# Side-chain substitutions in a minibinder for a MIP18 family-like protein

## The sequences and the site

The target is a MIP18 family-like domain-containing protein from unclassified Deltaproteobacteria, possibly a single domain of it.

Target: MSSETNPQNEELGAMDGEEQEASSRPAGEAASVGLDTEAVKEEVIRSLHRVYDPEIPVNIYELGLIYSVEVAVDGVVTIEMTLTSPACPVAGSLPGEVEAMAGTVEGVTLVTVNLTWDPPWTPYKMSEAARLELNFW

Starting binder, 70 residues: PPLSEEERVERLIAEAEARLFELHREFRAFKARGGAELDPERDREYRAEILENFKYKVMLMFRREELRAQ

This is the structural model for those sequences.
């Protein structure tokens, strides 16, 4: 009679409780009632300061390439952006980098990046910091 | 008849954009073939030339706005 009814069910309860709790929260929603879309927008904008044009040593936000960032209550982020030239440049991978970077922000469920040239980019869209960095004035 | 200054500036902007397009295309091909890991001096040369042409284009765009405001 080697039956050992180990009441390790207590341990099973602990494992179940932890796993169930961790998996019950959707990643795309804030812990509070409704997503704080303004906070998510600020974090997305901050993250875009880390995206550089591959050939110009200034981040794309300071270059003025980001025309708008909109965050919906469900965490969907829509970004309107441009490039410094309408001719399909080799840097056409920037929309993919923007999508990837914005997607790292907590609360973001989907990123849609729309490339546009209306209005066309002009150098007045660069921040003063970017113009100083590039020695304009 | 000779081009106006604004028309001349517009032509120079278009030429700078065409040059930047060619440089970007060449740089992309260079990166695909190993890029800076294979030839770091060439990588720096591409980046410098692209930046120089970009800054030249930007200065022309500022000049164009000045001419349009006259």
């Amino acid at each position: 009679m080697s039956s050992e009814t180990n009441p390790q069910n207590e341990e099973l309860g602990a494992m179940d409780g932890e796993e169930q709790e961790a998996s019950s929260r959707p990643a795309g929603e804030a812990a509070s009632v409704g997503l704080d879309t303004e906070a998510v927008k600020e974090e997305v904008i901050r993250s875009l300061h880390r995206v550089y044009d591959p050939e110009i040593p200034v981040n794309i936000y300071e270059l003025g390439l980001i025309y708008s960032v909109e965050v919906a209550v469900d965490g969907v982020v829509t970004i309107e952006m441009t490039l410094t030239s309408p001719a399909c440049p080799v840097a056409g991978s920037l929309p993919g980098e923007v999508e990837a970077m914005a997607g790292t922000v907590e609360g973001v469920t989907l990123v849609t990046v729309n490339l546009t040239w209306d209005p066309p980019w002009t150098p007045y869209k660069m921040s003063e910091a970017a113009r100083l960095e590039l020695n304009f004035w | 008849p000779p081009l106006s200054e604004e028309e001349r500036v517009e032509r120079l902007i278009a030429e700078a954009e065409a040059r930047l397009f060619e440089l970007h295309r060449e740089f992309r091909a260079f990166k695909a073939r190993g890029g800076a890991e294979l030839d770091p001096e060439r990588d720096r040369e591409y980046r410098a030339e692209i930046l120089e042409n970009f800054k030249y284009k930007v200065m022309l765009m500022f000049r164009r706005e000045e001419l349009r405001a006259q």

The site is mostly loops. One side holds the target's acidic Glu55, Ile56, Pro57 and the stretch from Thr84 to Pro89. The other is largely hydrophobic, with Trp121, Pro123, Tyr124, Met126, Leu134 and Phe136. Binder helix 1 contributes positions 21 to 31, and helix 2 positions 47 to 65.

All structures and outcomes here are predicted by computer; none is measured. Each mutant is built on and compared with the best design so far, called the reference. Substitutions always refer to the binder and come in threes, so explanations are inferences.

## F21Y, K55E, M61T

The binder's Phe21 rests on target Ala87, and its Met61 on Pro123. Its Lys55 lies against target Phe136 and hydrogen-bonds to the Leu134 backbone.

The mutant ranks far lower, with no reliable bound structure. Glutamate cannot donate lysine's hydrogen bond, and threonine lacks methionine's reach; either could matter.

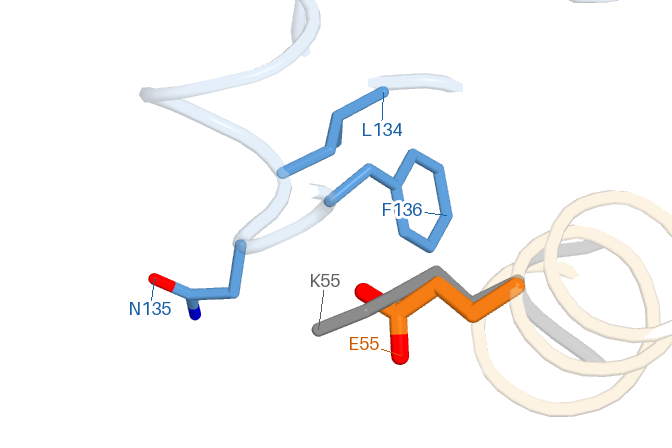
K55E beside target Leu134, Asn135 and Phe136, with the old side chain gray, the new one orange and target residues blue. In every panel, a dashed line is a polar contact in that particular model; some don't hold up in repeat predictions, and the text doesn't count them.

## F27Y, R28I, F54E

Binder Phe27 touches target Glu55, while Arg28 has no regular partner. Binder Phe54 sits against the target's Ile56, Thr84 and Trp121.

The ranking is essentially unchanged, and the reference stays. Tyr27 and Ile28 make no lasting contact. Glu54 keeps target Ile56 but brings a negative charge near Glu55, and binder Lys57 loses its bond to Thr84. New contacts may compensate: binder Glu17 with Ser85, Phe62 with Met126, and Glu65 with Thr122.

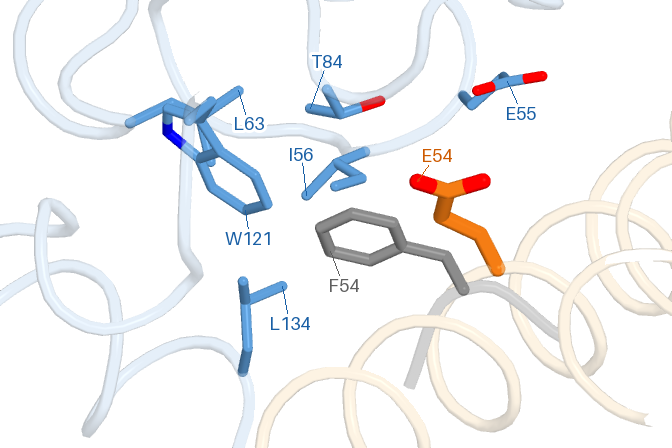
F54E among target Glu55, Ile56, Thr84 and Trp121.

## R47Q, K55Y, K57I

Binder Arg47, Lys55 and Lys57 hydrogen-bond to the target backbone at Pro54, Leu134 and Thr84, respectively.

The combination is computed to be unfavorable, and its placement is uncertain. Long, flexible donors suit exposed backbone carbonyls, so replacing these together plausibly weakens the anchoring.

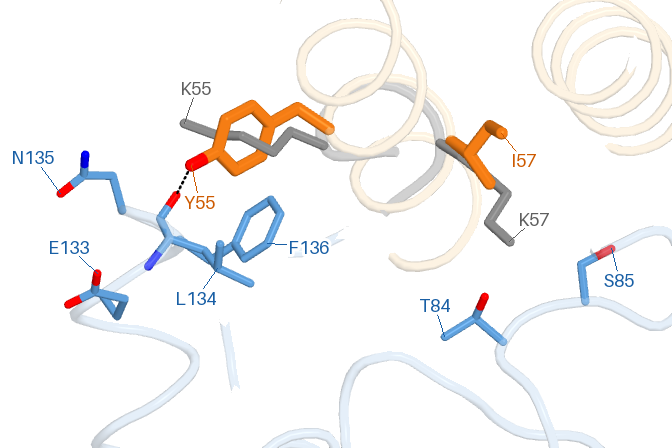
K55Y and K57I near target Thr84, Ser85, Leu134 and Phe136.

## H24R, R28E, F54D

Binder His24 contacts target Glu55 and Pro89, Arg28 is free of the target, and Phe54 covers Ile56, Thr84 and Trp121.

This mutant ranks worse and yields no dependable complex. Added negative charge may suit the surroundings of target Glu55 poorly, although the earlier tolerance of F54E shows that charge at position 54 is not a sufficient explanation.

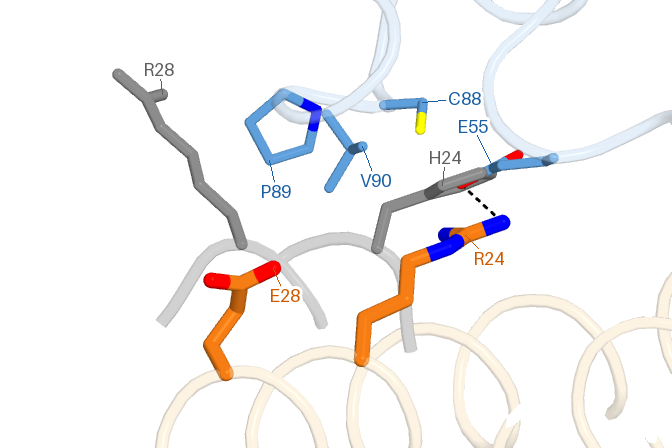
H24R and R28E near target Glu55, Pro89 and Val90.

## R28D, K55L, V58F

Beside the unengaged Arg28, this set replaces binder Lys55, bonded to target Leu134, and Val58, nestled against Pro123 and Phe136.

The modelled interaction gets weaker. Asp28 finds no partner. Leu55 touches target Leu134 and Phe136 but cannot form the hydrogen bond. Phe58 reaches target Thr84, Trp121, Met126 and Phe136 while leaving Pro123. Broader contact evidently does not guarantee a better fit.

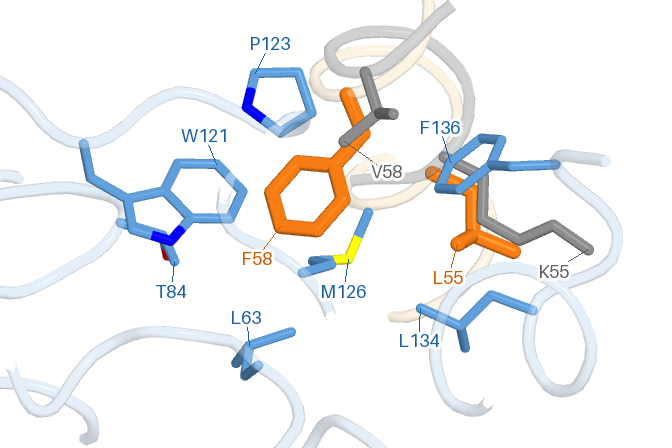
V58F and K55L against target Trp121, Met126, Leu134 and Phe136.

## K55F, K57S, V58W

The binder's Lys55 and Lys57 bond to the backbone of target Leu134 and Thr84, and its Val58 meets Pro123 and Phe136.

A much lower ranking follows, without a credible docking. Both lysine donors are gone, and tryptophan may be too bulky for a space that held valine.

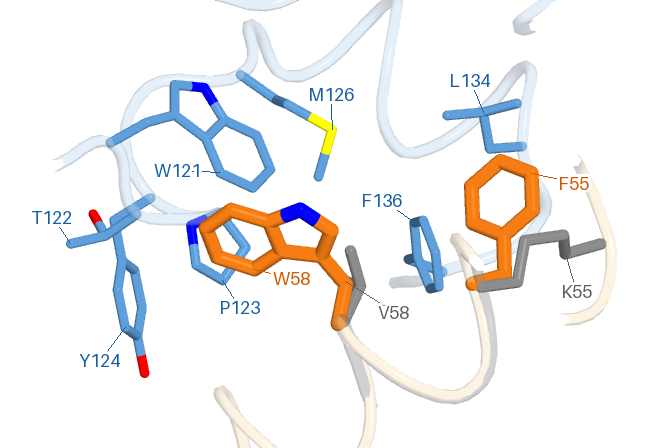
V58W and K55F laid onto the earlier design's pose, near target Trp121, Pro123, Leu134 and Phe136.

## F27Y, K31F, V58A

Binder Phe27 leans on target Glu55, and Lys31 forms a salt bridge with it. Binder Val58 contacts Pro123 and Phe136.

The mutant ranks lower. Tyr27 shifts to target Val90, Phe31 has no stable contact, and Ala58 keeps valine's partners with less bulk. Binder His24 also leaves Glu55, and Lys57 loses Thr84. The release of Glu55 by helix 1 is a likely cost.

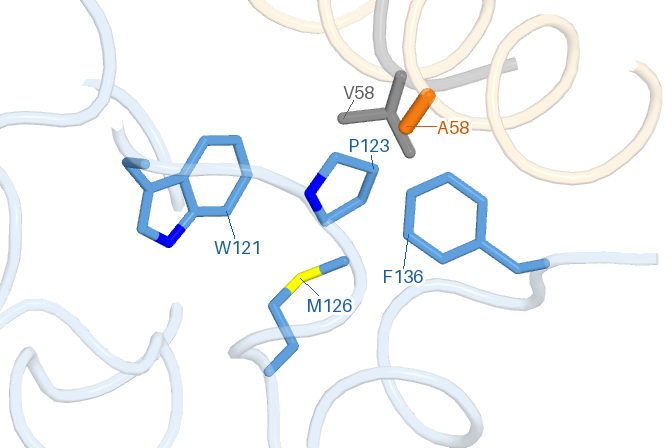
V58A beside target Trp121, Pro123 and Phe136.

## F21I, F54L, V58A

Binder Phe21 touches target Ala87; Phe54 meets Ile56, Thr84 and Trp121; and Val58 meets Pro123 and Phe136.

These substitutions are computed to be strongly unfavorable, leaving the binding arrangement unresolved. Each shrinks a hydrophobic side chain, so together they may leave gaps.

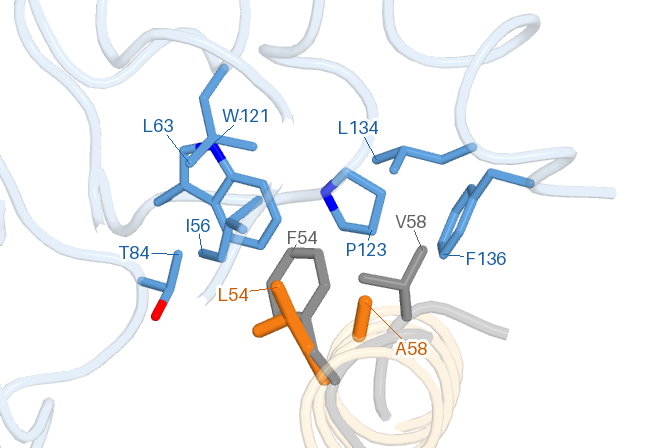
F54L and V58A near target Ile56, Trp121, Pro123 and Phe136.

## H24R, K57R, M59R

Binder His24 lies on target Glu55 and Pro89, Lys57 bonds to the Thr84 backbone, and Met59 touches Phe136.

The mutant ranks higher and becomes the reference, carrying all three arginines forward. Arg24 forms a salt bridge with target Glu55. Arg59 keeps Phe136 and adds a hydrogen bond to the Asn135 backbone, while Arg57 only grazes Thr84 and Ser85. The new polar pairings probably help, though H24R also appeared in a lower-ranked mutant, so context matters.

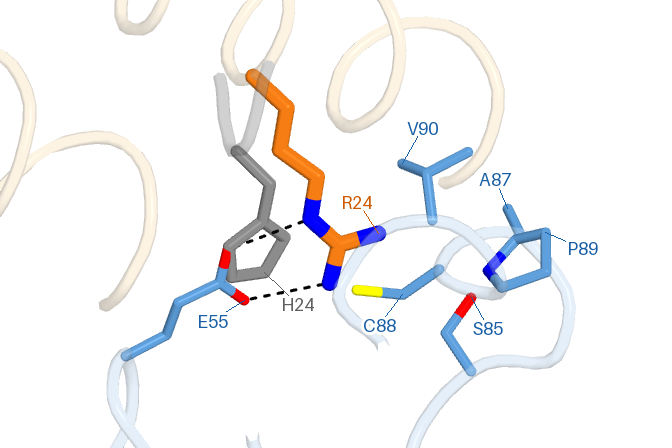
H24R beside target Glu55 and Pro89.

## K55L, R59Q, F62I

In this reference, binder Lys55 rests on target Leu134 and Phe136, and Arg59 engages Asn135 and Phe136. Binder Phe62 spans Pro123, Tyr124, Phe136 and Trp137.

Here the modelled interaction weakens. Leu55 retains both partners, but Gln59 disengages and Ile62 loses target Trp137. Binder Arg24 gains packing against Glu55, apparently too little to offset the shorter reach of helix 2.

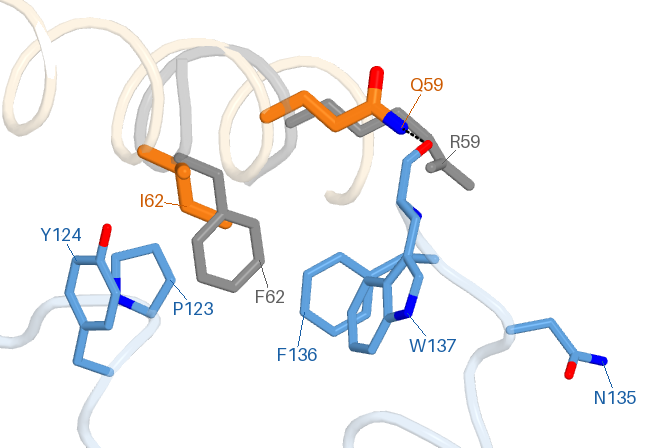
F62I and R59Q near target Tyr124, Asn135, Phe136 and Trp137.

## F54Y, R57L, R59T

Binder Phe54 contacts target Ile56, Thr84 and Trp121. Binder Arg57 brushes Thr84 and Ser85, and Arg59 holds Asn135 and Phe136.

The mutant ranks about level with the reference, which is retained. Tyr54 loses target Trp121, Leu57 disengages, and Thr59 scarcely reaches Phe136. Helix 1 may make up the difference: binder Glu17 bonds to Ser85, Phe21 meets Pro89, and Arg24 adds a salt bridge to Asp53.

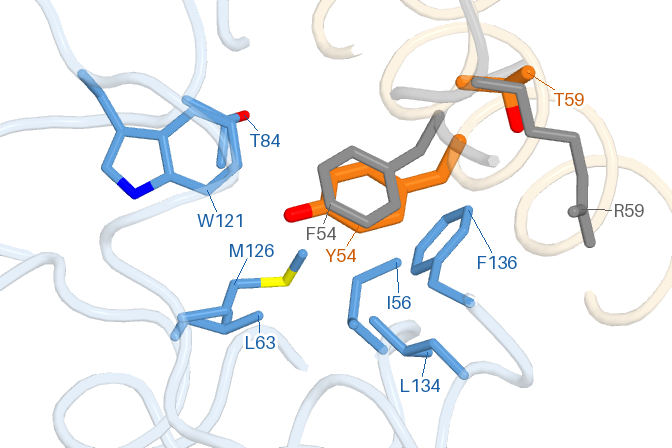
F54Y and R59T near target Ile56, Thr84, Trp121 and Phe136.

## V58Y, M61V, F62Y

Binder Val58, Met61 and Phe62 all touch target Pro123. Val58 also meets Trp121 and Phe136, and Phe62 meets Tyr124, Phe136 and Trp137.

The ranking falls sharply, and no trustworthy complex emerges. Likely costs are crowding at position 58, lost reach at 61, and hydroxyl groups pushed into a nonpolar patch.

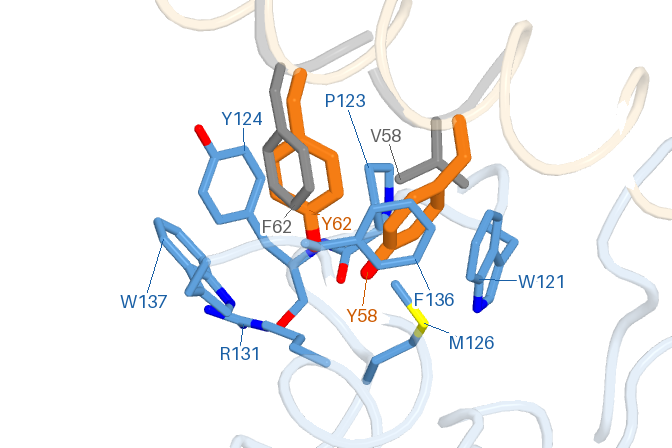
V58Y and F62Y laid onto the earlier design's pose, near target Trp121, Pro123, Tyr124 and Phe136.

## E49A, F54N, V58I

Binder Glu49 has no consistent target partner. Binder Phe54 lies on Ile56, Thr84 and Trp121, and Val58 on Trp121, Pro123 and Phe136.

The set is computed to be favorable, and all three substitutions enter the new reference. Ala49 stays off the target. Asn54 keeps target Ile56 and hydrogen-bonds to Glu55, while Ile58 sits against Trp121 and Phe136. Binder Arg57 now bonds to Thr84, Met61 reaches Trp121, and Phe62 reaches Met126. Removing the ring at 54 while slightly enlarging 58 may let helix 2 settle more snugly.

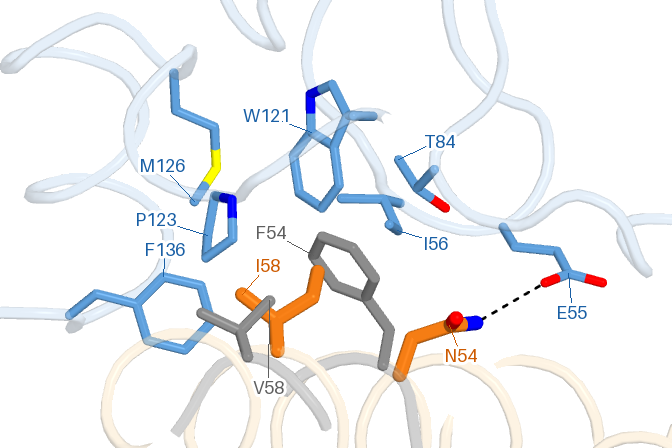
V58I and F54N among target Glu55, Ile56, Trp121 and Phe136.

## R24N, A36T, N54F

Binder Arg24 pairs with target Glu55 and touches Pro89. Binder Asn54 bonds to Glu55 and touches Ile56, while Ala36 lies in a loop with no regular target contact.

This mutant ranks much worse. Asn24 keeps only Pro89, and Thr36 remains unengaged. Phe54 contacts target Ile56, Thr84 and Leu134, but binder Arg57 loses its bond to the Thr84 backbone. Hydrophobic packing apparently cannot replace that bond and the polar links to Glu55.

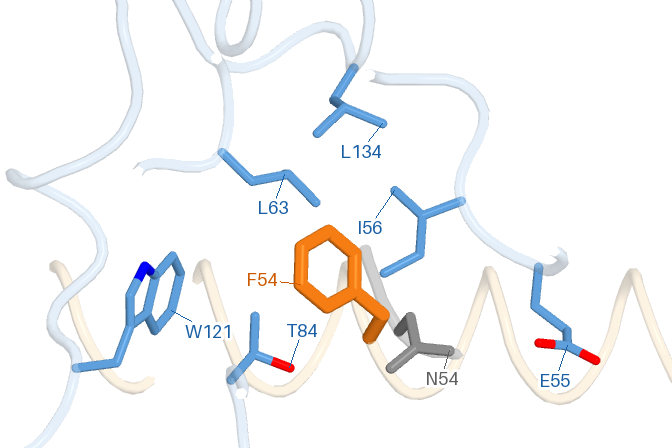
N54F near target Glu55, Ile56, Thr84 and Leu134.

## I58K, M61W, F62Y

Binder Ile58 contacts target Trp121 and Phe136, and Met61 contacts Trp121 and Pro123. Binder Phe62 sits among Pro123, Tyr124, Met126, Arg131 and Phe136.

The modelled interaction becomes far weaker, with no well-defined position for the binder. A charge and extra bulk probably disrupt this close hydrophobic fit.

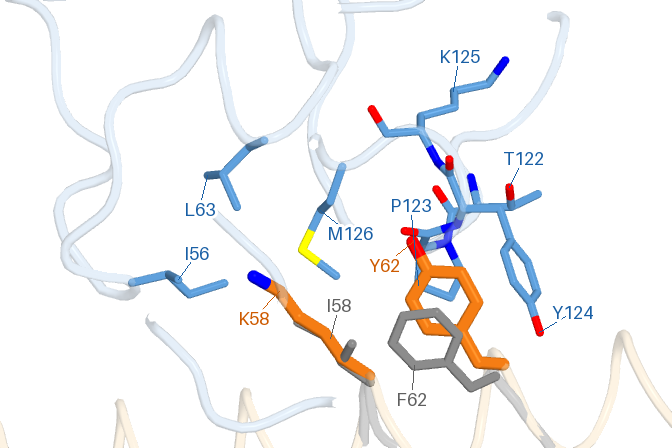
F62Y and I58K laid onto the earlier design's pose, near target Ile56, Pro123, Tyr124 and Met126.

## N54K, R57Q, F62I

Binder Asn54 bonds to target Glu55, Arg57 bonds to both the backbone and side chain of Thr84, and Phe62 covers the patch around Tyr124.

The mutant ranks lower. Lys54 keeps target Ile56 but bonds to Thr84 instead of Glu55. Gln57 disengages, and Ile62 retains only Pro123 and Phe136. Binder Glu17 gains Ala87, while Lys55 stops packing against Leu134. As with the earlier F62I, isoleucine covers less than the ring, which probably contributes.

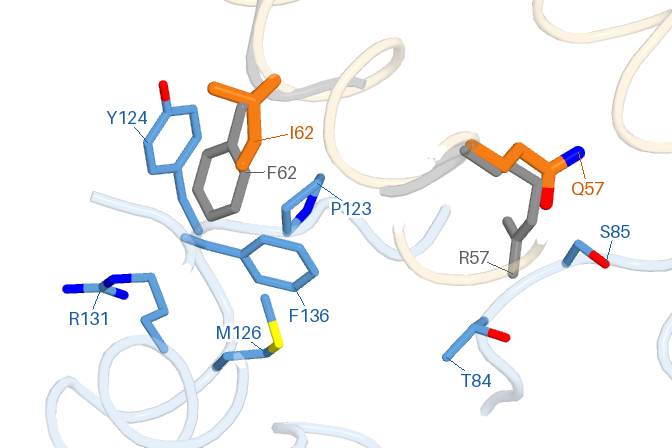
F62I and R57Q near target Thr84, Pro123, Tyr124 and Phe136.

## R24I, I58V, E65H

Binder Arg24 holds target Glu55 and Pro89, Ile58 meets Trp121 and Phe136, and Glu65 rests on Thr122 and Tyr124.

The result is computed to be very unfavorable, and the bound geometry is uncertain. Isoleucine cannot form the salt bridge. Valine served at 58 earlier, but may fill too little space alongside Asn54.

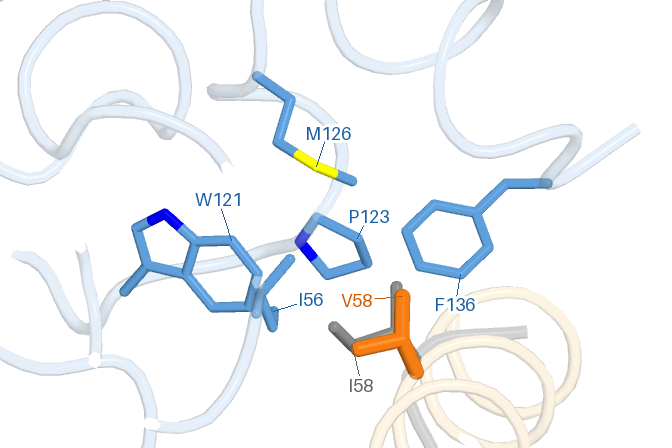
I58V beside target Trp121, Pro123 and Phe136.

## I50D, I58A, M61A

Binder Ile50 lies against target Glu55. Binder Ile58 and Met61 share Trp121 and also touch Phe136 and Pro123, respectively.

The mutant ranks far lower and has no convincing bound model. Aspartate may repel target Glu55, while the alanines probably leave Trp121 poorly covered.

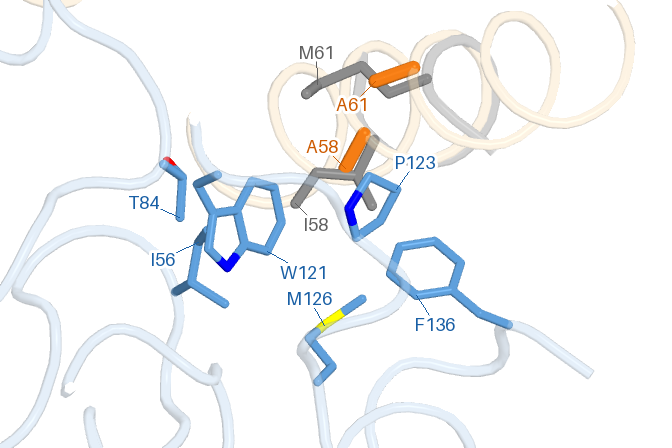
I58A and M61A laid onto the earlier design's pose, near target Trp121, Pro123 and Phe136.

## The resulting design

The best design overall carries H24R, E49A, F54N, K57R, V58I and M59R. It ranks far higher than the start, and its interface is predicted with confidence.

Final binder: PPLSEEERVERLIAEAEARLFELRREFRAFKARGGAELDPERDREYRAAILENNKYRIRLMFRREELRAQ

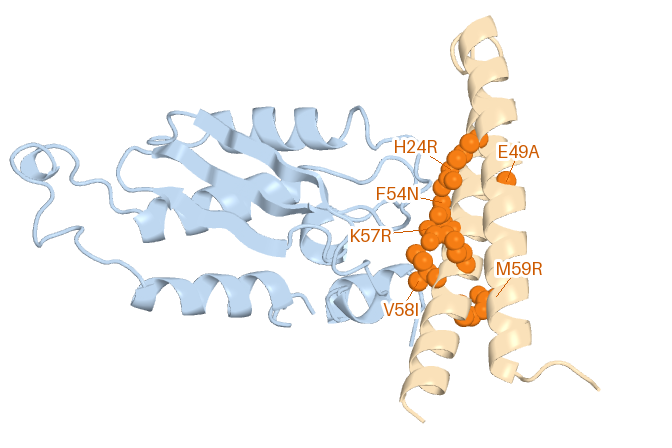
The final complex, with the target pale blue, the binder pale orange and side chains that differ from the start as orange spheres.

## What this target wants from a binder

The predictions favor polar partners around the target's Glu55 and Thr84. Binder Arg24 supplies a salt bridge to Glu55, Asn54 a hydrogen bond to it, and Arg57 hydrogen bonds to Thr84. Binder Ile50 and Leu51 add packing against Glu55 and Pro57. A long donor, lysine, suits position 55, facing the target's Leu134 backbone.

Across the hydrophobic patch, the models favor a medium branched side chain at binder position 58, flexible methionine at 61 and phenylalanine at 62, with Glu65 resting on target Thr122 and Tyr124. Arg59 is carried along but is not among the final interface contacts.

Mutants rank lower when they put an aromatic, lysine or alanine at 58, replace Lys55, Met61 or Phe62, or remove Arg24. No substitution was tested alone, so these preferences hold for combinations: keep Glu55 paired, and fill the space beside target Trp121 and Phe136 without crowding it.